The target is a metalloregulator of the ArsR/SmtB family of transcription factors, from Pseudomonadota. The site consists mainly of one exposed helix face and the strands beside it. Every structure and binding outcome described here was predicted computationally, and none was measured.

Target sequence: MEINTYSSSSTLSDAVQMLAALAQEIRLSIFRLLVQTGPEGLPAGQIAQTLSIAASTLSFHLAHLSKAGLIKAHSSGRQIIYSPNFSRMQLLTDYLLENCCQGKACTATAPKNGFPSTSSTQSKKRPLKTC

Starting design, a 94-residue minibinder: NLADRRMAIEIREFLTDYIREEEAKLRNPDITIEEVEENIDEGQVVLDMLREYRDEYAESNPELARMIQRYIRIARRLIRRFRRKLRELRRAAQ

The two are predicted to dock like this:
């Protein structure tokens, strides 16, 4: 049974590509900078200046991130603006956490509480340690 | 020198994988307009990377710069093929 929108083999391959692209200090720093900037993004010159790296080095790492689908590039006048691909990162996160705990909700059937369908009873303020 | 040789290997490996993957996308009958648009933008990123390295090595390592120039021509050809595909898909969607 397929769990989601992707065929199983392409989803795994996509996840491996994204993780490999992020497993490098400069690429991770670029990605985090772009995430912190938001959807407006930054031109390459600003990224290079902020991270203090050479233009060719930056261009190599941007190409890696783009190939992995982690960033988007679009033209604005004579510049290319880079922004994060938030939906691809969400897909990666969803894949990594897919079927957590063998598909079971971690219920509080541990002997502490009887349960409503939602967590309203935990609203007692409460000092957890005094139990 | 040794750093140039290592960089040449890394560029060649990246581009070999890139070209293989892009040609596979062109053969995918289910490719969408959005995917083609994203691949055109990716191609421009790759071109910018190649141009930066070609210019960096133009004087110090002309043989490496010539190798990079060959990849620039291949990448430009791929972008043109994706642009043609985009026009075909847009026409079919009207």
């Amino acid at each position: 049974m397929e769990i989601n929108t992707y065929s199983s083999s392409s989803t795994l391959s996509d996840a491996v590509q994204m993780l490999a692209a992020l497993a490098q200090e400069i690429r991770l720093s670029i990605f985090r900078l772009l995430v912190q900037t938001g959807p407006e993004g930054l031109p390459a010159g600003q990224i290079a200046q902020t991270l203090s790296i050479a233009a060719s080095t930056l261009s190599f790492h941007l190409a890696h991130l783009s190939k992995a689908g982690l960033i988007k590039a679009h033209s604005s006048g004579r510049q290319i603006i880079y922004s994060p691909n938030f939906s691809r990162m969400q897909l990666l996160t969803d894949y990594l956490l897919e079927n957590c705990c063998q598909g079971k909700a971690c219920t509080a059937t541990a002997p502490k509480n009887g349960f409503p369908s939602t967590s309203s009873t935990q609203s007692k303020k409460r000092p957890l340690k005094t139990c | 020198n040794l750093a140039d040789r290592r960089m040449a290997i890394e560029i060649r490996e990246f581009l070999t994988d890139y070209i293989r993957e892009e040609e596979a996308k062109l053969r995918n009958p289910d490719i969408t307009i959005e995917e083609v648009e994203e691949n055109i933008d990716e191609g421009q990123v790759v071109l910018d990377m190649l141009r930066e390295y070609r210019d960096e090595y133009a004087e110090s390592n002309p043989e490496l710069a010539r190798m990079i120039q060959r990849y620039i021509r291949i990448a430009r050809r791929l972008i043109r093929r994706f642009r043609r595909k985009l026009r075909e898909l847009r026409r079919a969607a009207q």

The binder met the target helix running from A55 to K67 with two helices of its own. Helix 1 supplied F14, Y18 and E21, and helix 2 supplied a stripe of residues from E42 to E56. Each mutant was made from, and compared with, the working design, meaning the best one so far.

The first mutant, D48→P, replaced a helix 2 aspartate that only grazed target I80 and Y82. Predicted affinity decreased sharply, and the binder could not be placed reliably. With so little contact to lose, the likely cause was proline disrupting the helix.

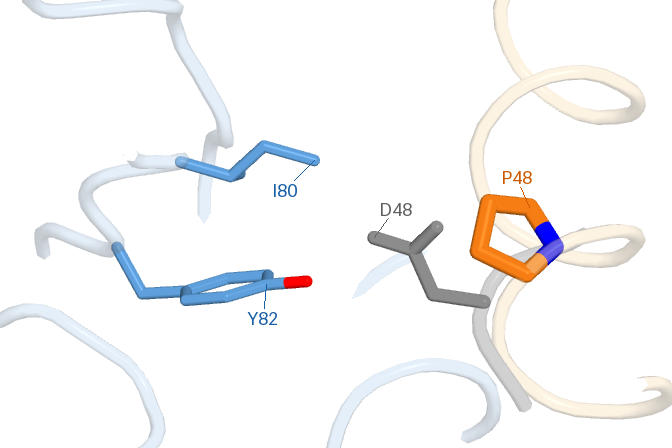
D48→P near target I80 and Y82, with the old side chain in gray, the new one in orange and target residues in blue. Only one of the repeated predictions is pictured each time, with dashes for its possible hydrogen bonds; some don't hold up in repeat predictions, and the text doesn't count them.

F14→S/V45→L altered both helices: F14 had rested against target A63, H64 and K67, and V45 against target L62, A63, S66 and Y82. The pair brought a large decrease in predicted affinity and left the binding mode uncertain. Either the lost ring or the bulkier leucine could have been responsible.

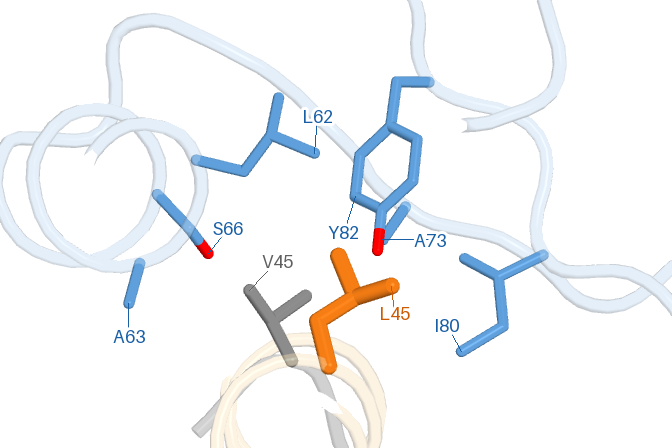
V45→L, overlaid on the earlier design's pose, among target L62, A63, S66 and Y82.

In F14→M/E21→D, the same phenylalanine changed along with a helix 1 glutamate that hydrogen-bonded to target Q17 and formed a salt bridge with target K67. Predicted affinity decreased greatly, with no dependable complex. Methionine lacks a flat ring and aspartate has less reach, but their effects were not separated.

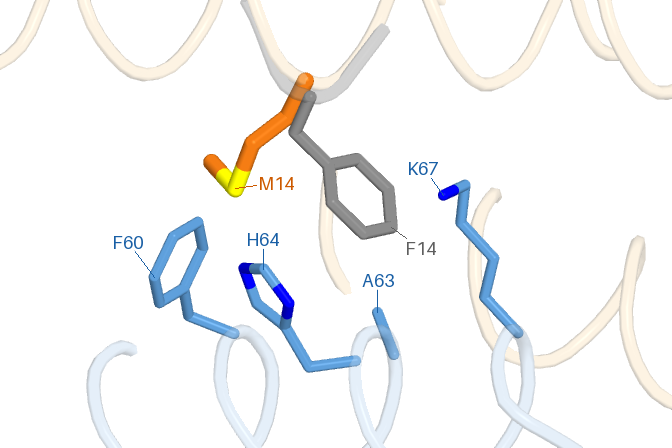
F14→M, overlaid on the earlier design's pose, with target F60, A63, H64 and K67.

F14→V changed only the residue lying against target A63, H64 and K67. A steep decrease in predicted affinity followed, and no convincing arrangement emerged. A short, branched valine probably could not cover the surface that the ring had spanned.

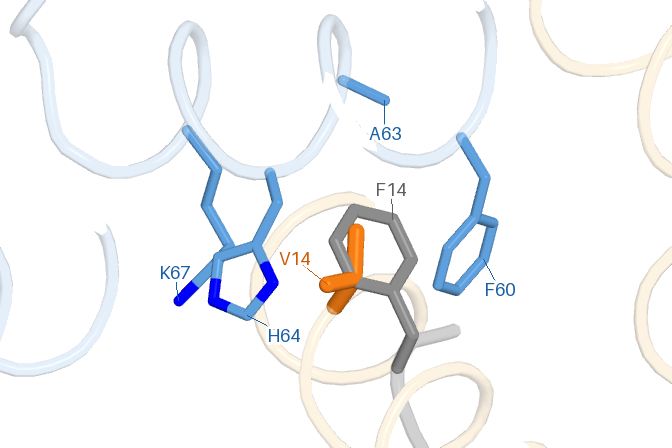
F14→V facing target F60, A63, H64 and K67.

On helix 2, M49→V replaced a methionine nestled against target S59, F60 and A63. Predicted affinity decreased markedly, leaving no trustworthy contacts to inspect. Valine is also nonpolar, so methionine's length and flexibility seem to have mattered.

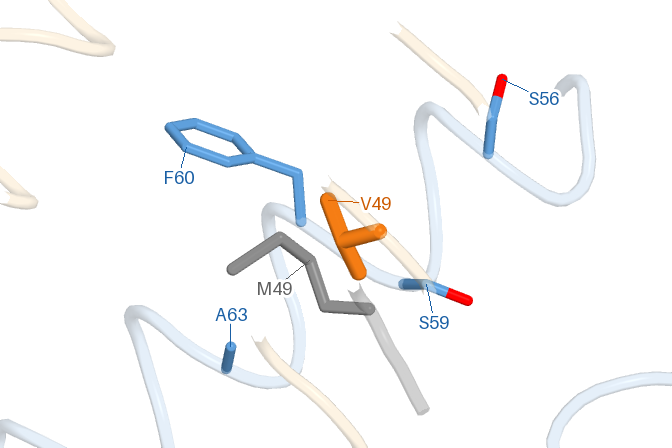
M49→V beside target S56, S59, F60 and A63.

F14→Y/Y53→P added a hydroxyl to the ring beside target H64 and replaced the helix 2 tyrosine lying on target S56 and F60. The decrease in predicted affinity was large, and the binder's placement was doubtful. Proline in a helix could account for this alone, so tyrosine at position 14 could not be judged.

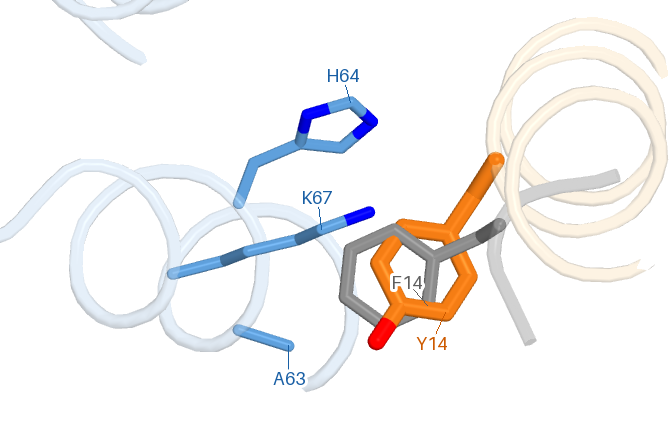
F14→Y against target A63, H64 and K67.

M49→N put an amide where methionine had touched target S59, F60 and A63. Predicted affinity decreased heavily, without a credible complex. Like valine, asparagine is shorter than methionine, and its polarity probably suited the target's phenyl and methyl groups poorly.

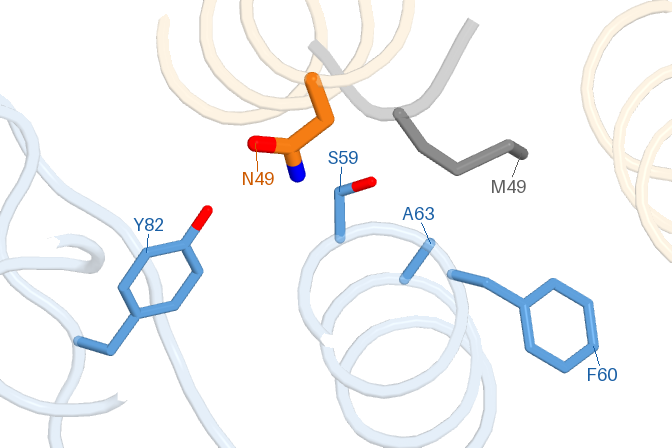
M49→N with target S59, F60, A63 and Y82.

D41→M exchanged a helix 2 aspartate that scarcely reached target A73, on a strand. Predicted affinity increased greatly, and this mutant became the working design. M41 lay against target A73 and H74, although binder V45 lost its contact with target S66. A longer, uncharged side chain probably covered the strand without the cost of burying a carboxylate.

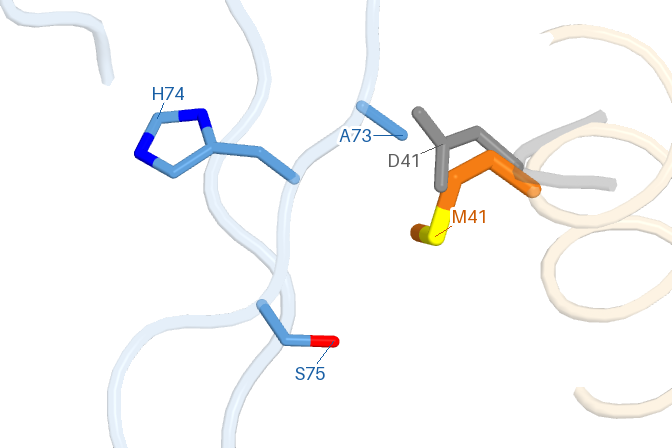
D41→M beside target A73, H74 and S75.

E52→Q/Y53→F changed two helix 2 neighbours. In the working design both touched target S56, and Y53 also hydrogen-bonded to its backbone and leaned on target F60. An increase in predicted affinity carried both edits forward. Q52 met target A55 and bonded to the S56 backbone, while F53 kept the ring contacts. Removing the charge, the hydroxyl or both may have helped.

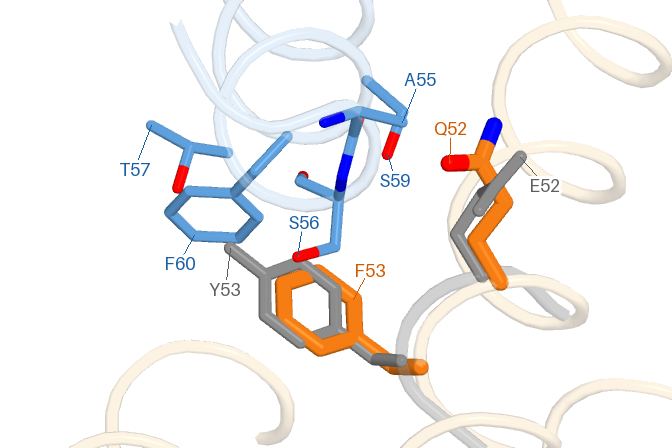
E52→Q/Y53→F with target A55, S56, T57, S59 and F60.

F14→E/V45→Y replaced the ring on target A63, H64 and K67 and the valine now touching target A63 and Y82. Predicted affinity decreased sharply, and the model gave no reliable placement. A charge in place of the ring and crowding at position 45 were both plausible causes.

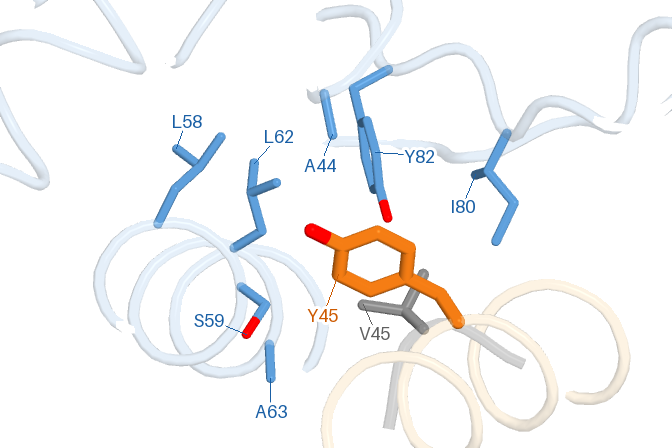
V45→Y, overlaid on the earlier design's pose, near target S59, L62, A63, I80 and Y82.

E10→I/F14→H was confined to helix 1, where E10 touched target F60 and F14 covered target A63, H64 and K67. This mutant showed a large decrease in predicted affinity and no well-defined complex. Histidine's smaller, more polar ring may have been a poor substitute, though the isoleucine could have contributed.

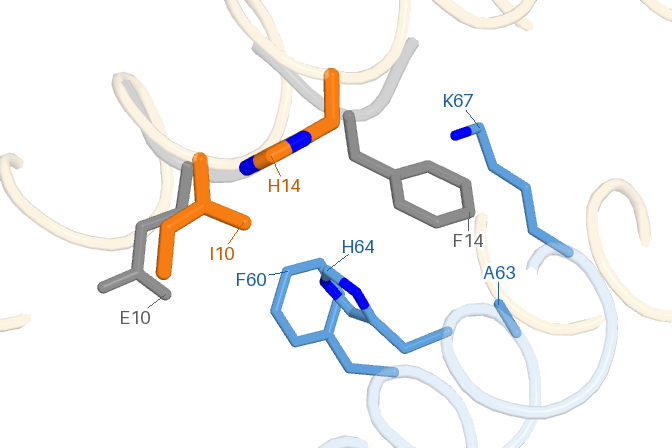
E10→I/F14→H, overlaid on the earlier design's pose, with target F60, A63, H64 and K67.

F53→G removed the side chain resting on target S56 and F60. Predicted affinity decreased steeply, and the binder's position became uncertain. Glycine offers nothing to pack with and probably loosened helix 2 as well.

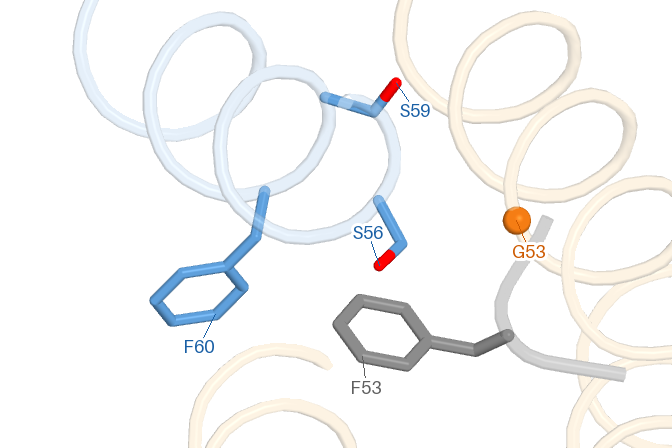
F53→G opposite target S56, S59 and F60.

Q52→S shortened the residue that touched target A55 and hydrogen-bonded to the backbone of target S56. Predicted affinity was essentially unchanged, and the working design kept Q52. Serine still touched target S56 but made no such bond, suggesting that the bond contributed little.

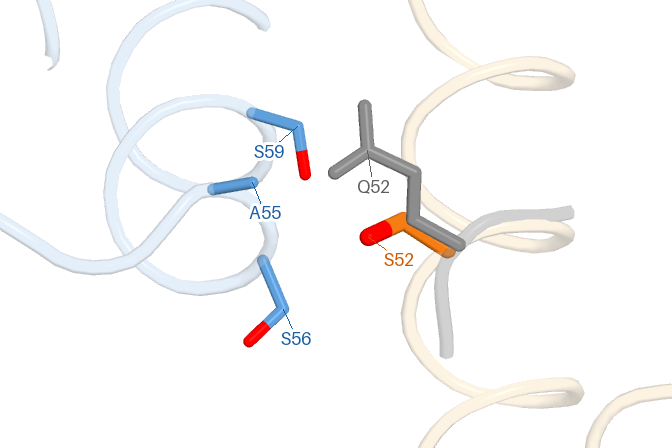
Q52→S near target A55, S56 and S59.

E10→I/F14→Q paired isoleucine at the contact with target F60 and an amide in place of the ring on target A63, H64 and K67. There was a large decrease in predicted affinity, with no dependable structure. Losing the ring would fit the result of F14→V, but E10→I was never tested alone.

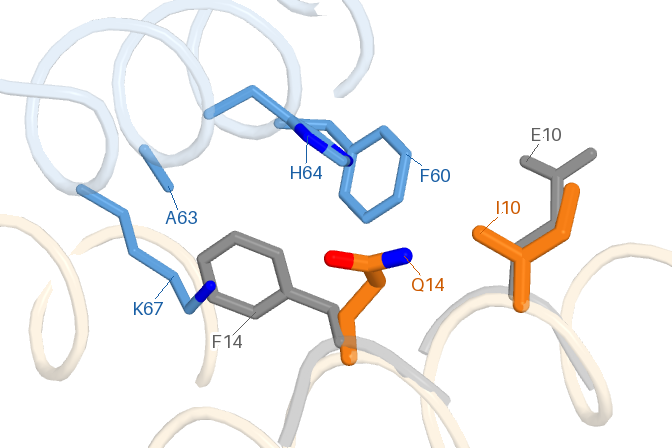
E10→I/F14→Q, overlaid on the earlier design's pose, with target F60, A63, H64 and K67.

F53→N swapped the ring on target S56 and F60 for a small polar group. Predicted affinity decreased, though less than with glycine. N53 hydrogen-bonded to the backbone of target S56, binder I11 picked up contact with target F60, and binder E56 lost its bond to target S56. The new contacts apparently did not make up for the aromatic packing.

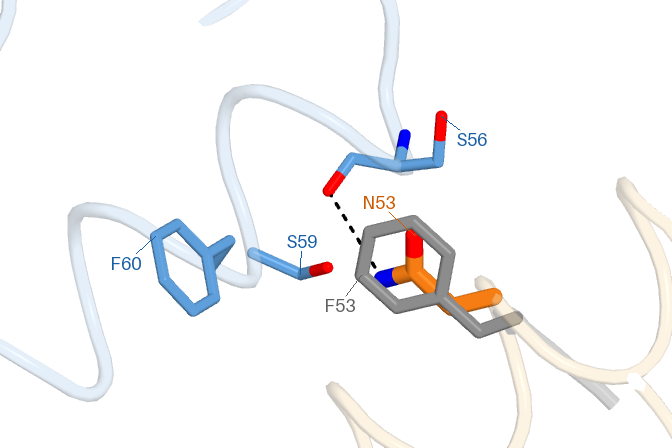
F53→N beside target S56, S59 and F60.

E42→L replaced a helix 2 glutamate that by now only brushed target S66 and K67. Predicted affinity increased, and the edit joined the working design. L42 settled against both residues. Lysine has a long hydrocarbon stem beneath its charge, which may explain why a nonpolar neighbour suited it.

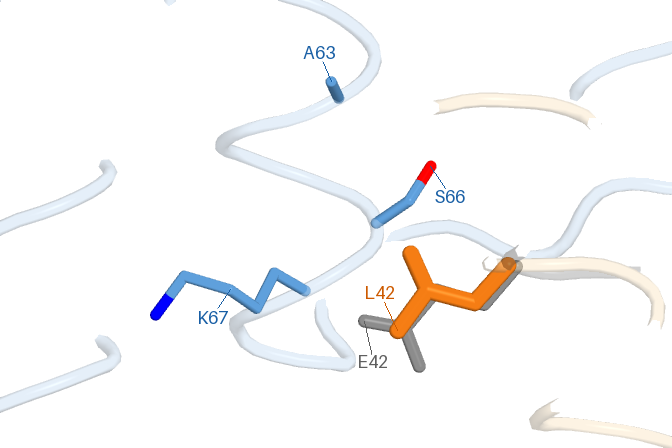
E42→L with target A63, S66 and K67.

V45→F enlarged the side chain touching target A63 and Y82. The result was a large decrease in predicted affinity. F45 kept those contacts and added target L62 and S66, while binder Q52 gained a hydrogen bond to target S59. These contacts do not explain the loss; the ring may have been too bulky for the helices to sit comfortably together.

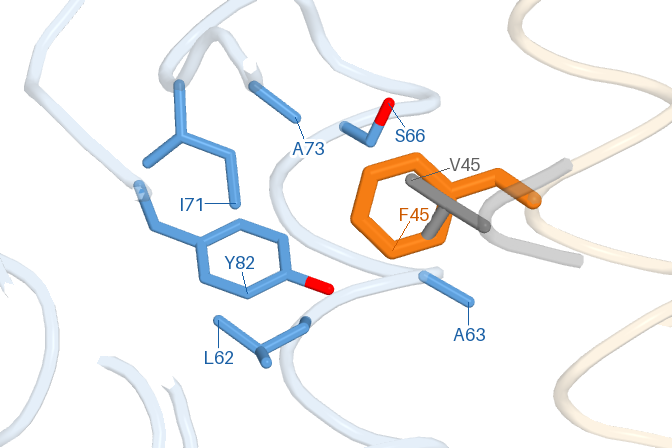
V45→F among target L62, A63, S66, I71, A73 and Y82.

E10→P put proline at the helix 1 position touching target F60. Predicted affinity held about steady, and E10 was retained. P10 still reached target F60, so the contact apparently did not need glutamate, and this part of the helix seemed to tolerate proline.

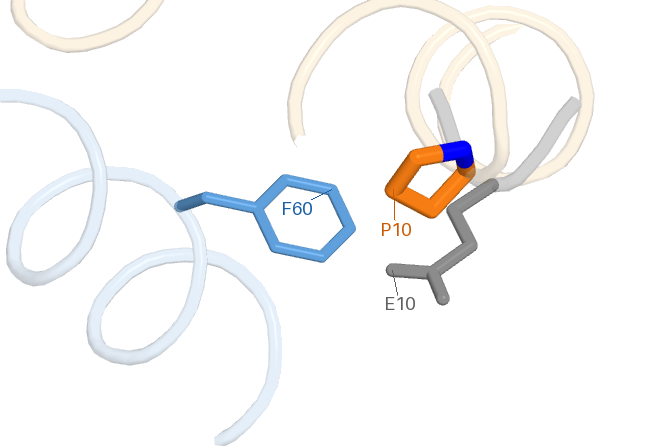
E10→P next to target F60.

The best design overall carried D41→M/E42→L/E52→Q/Y53→F, all on helix 2. Its interface was modelled with confidence, and its predicted affinity was greatly increased over the start.

Final sequence: NLADRRMAIEIREFLTDYIREEEAKLRNPDITIEEVEENIMLGQVVLDMLRQFRDEYAESNPELARMIQRYIRIARRLIRRFRRKLRELRRAAQ

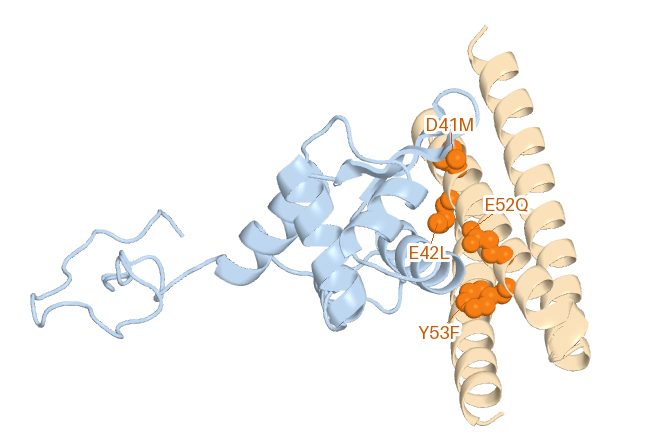
The final complex, with the target in pale blue, the binder in pale orange and side chains that differ from the start as orange spheres.

The predictions favored a largely nonpolar binder face with closely fitted side chains. Its core was phenylalanine at position 14 against target F60, A63, H64 and K67, a long methionine at 49 against target S59 and F60, an aromatic ring at 53 against target S56 and F60, and a compact valine at 45 against target A63 and Y82. Nonpolar residues did better than acids at 41 and 42, where methionine reached target A73, H74 and I80 and leucine met target S66 and K67.

Around this core, binder Y18 touched target K67, E21 paired with target Q17 and K67, and E56 bonded to target S56, though none was edited alone. Binder positions 10 and 52 each tolerated a quite different residue. The predictions argued against shorter side chains at 14, 49 and 53, a bulky ring at 45, and proline in the middle of helix 2.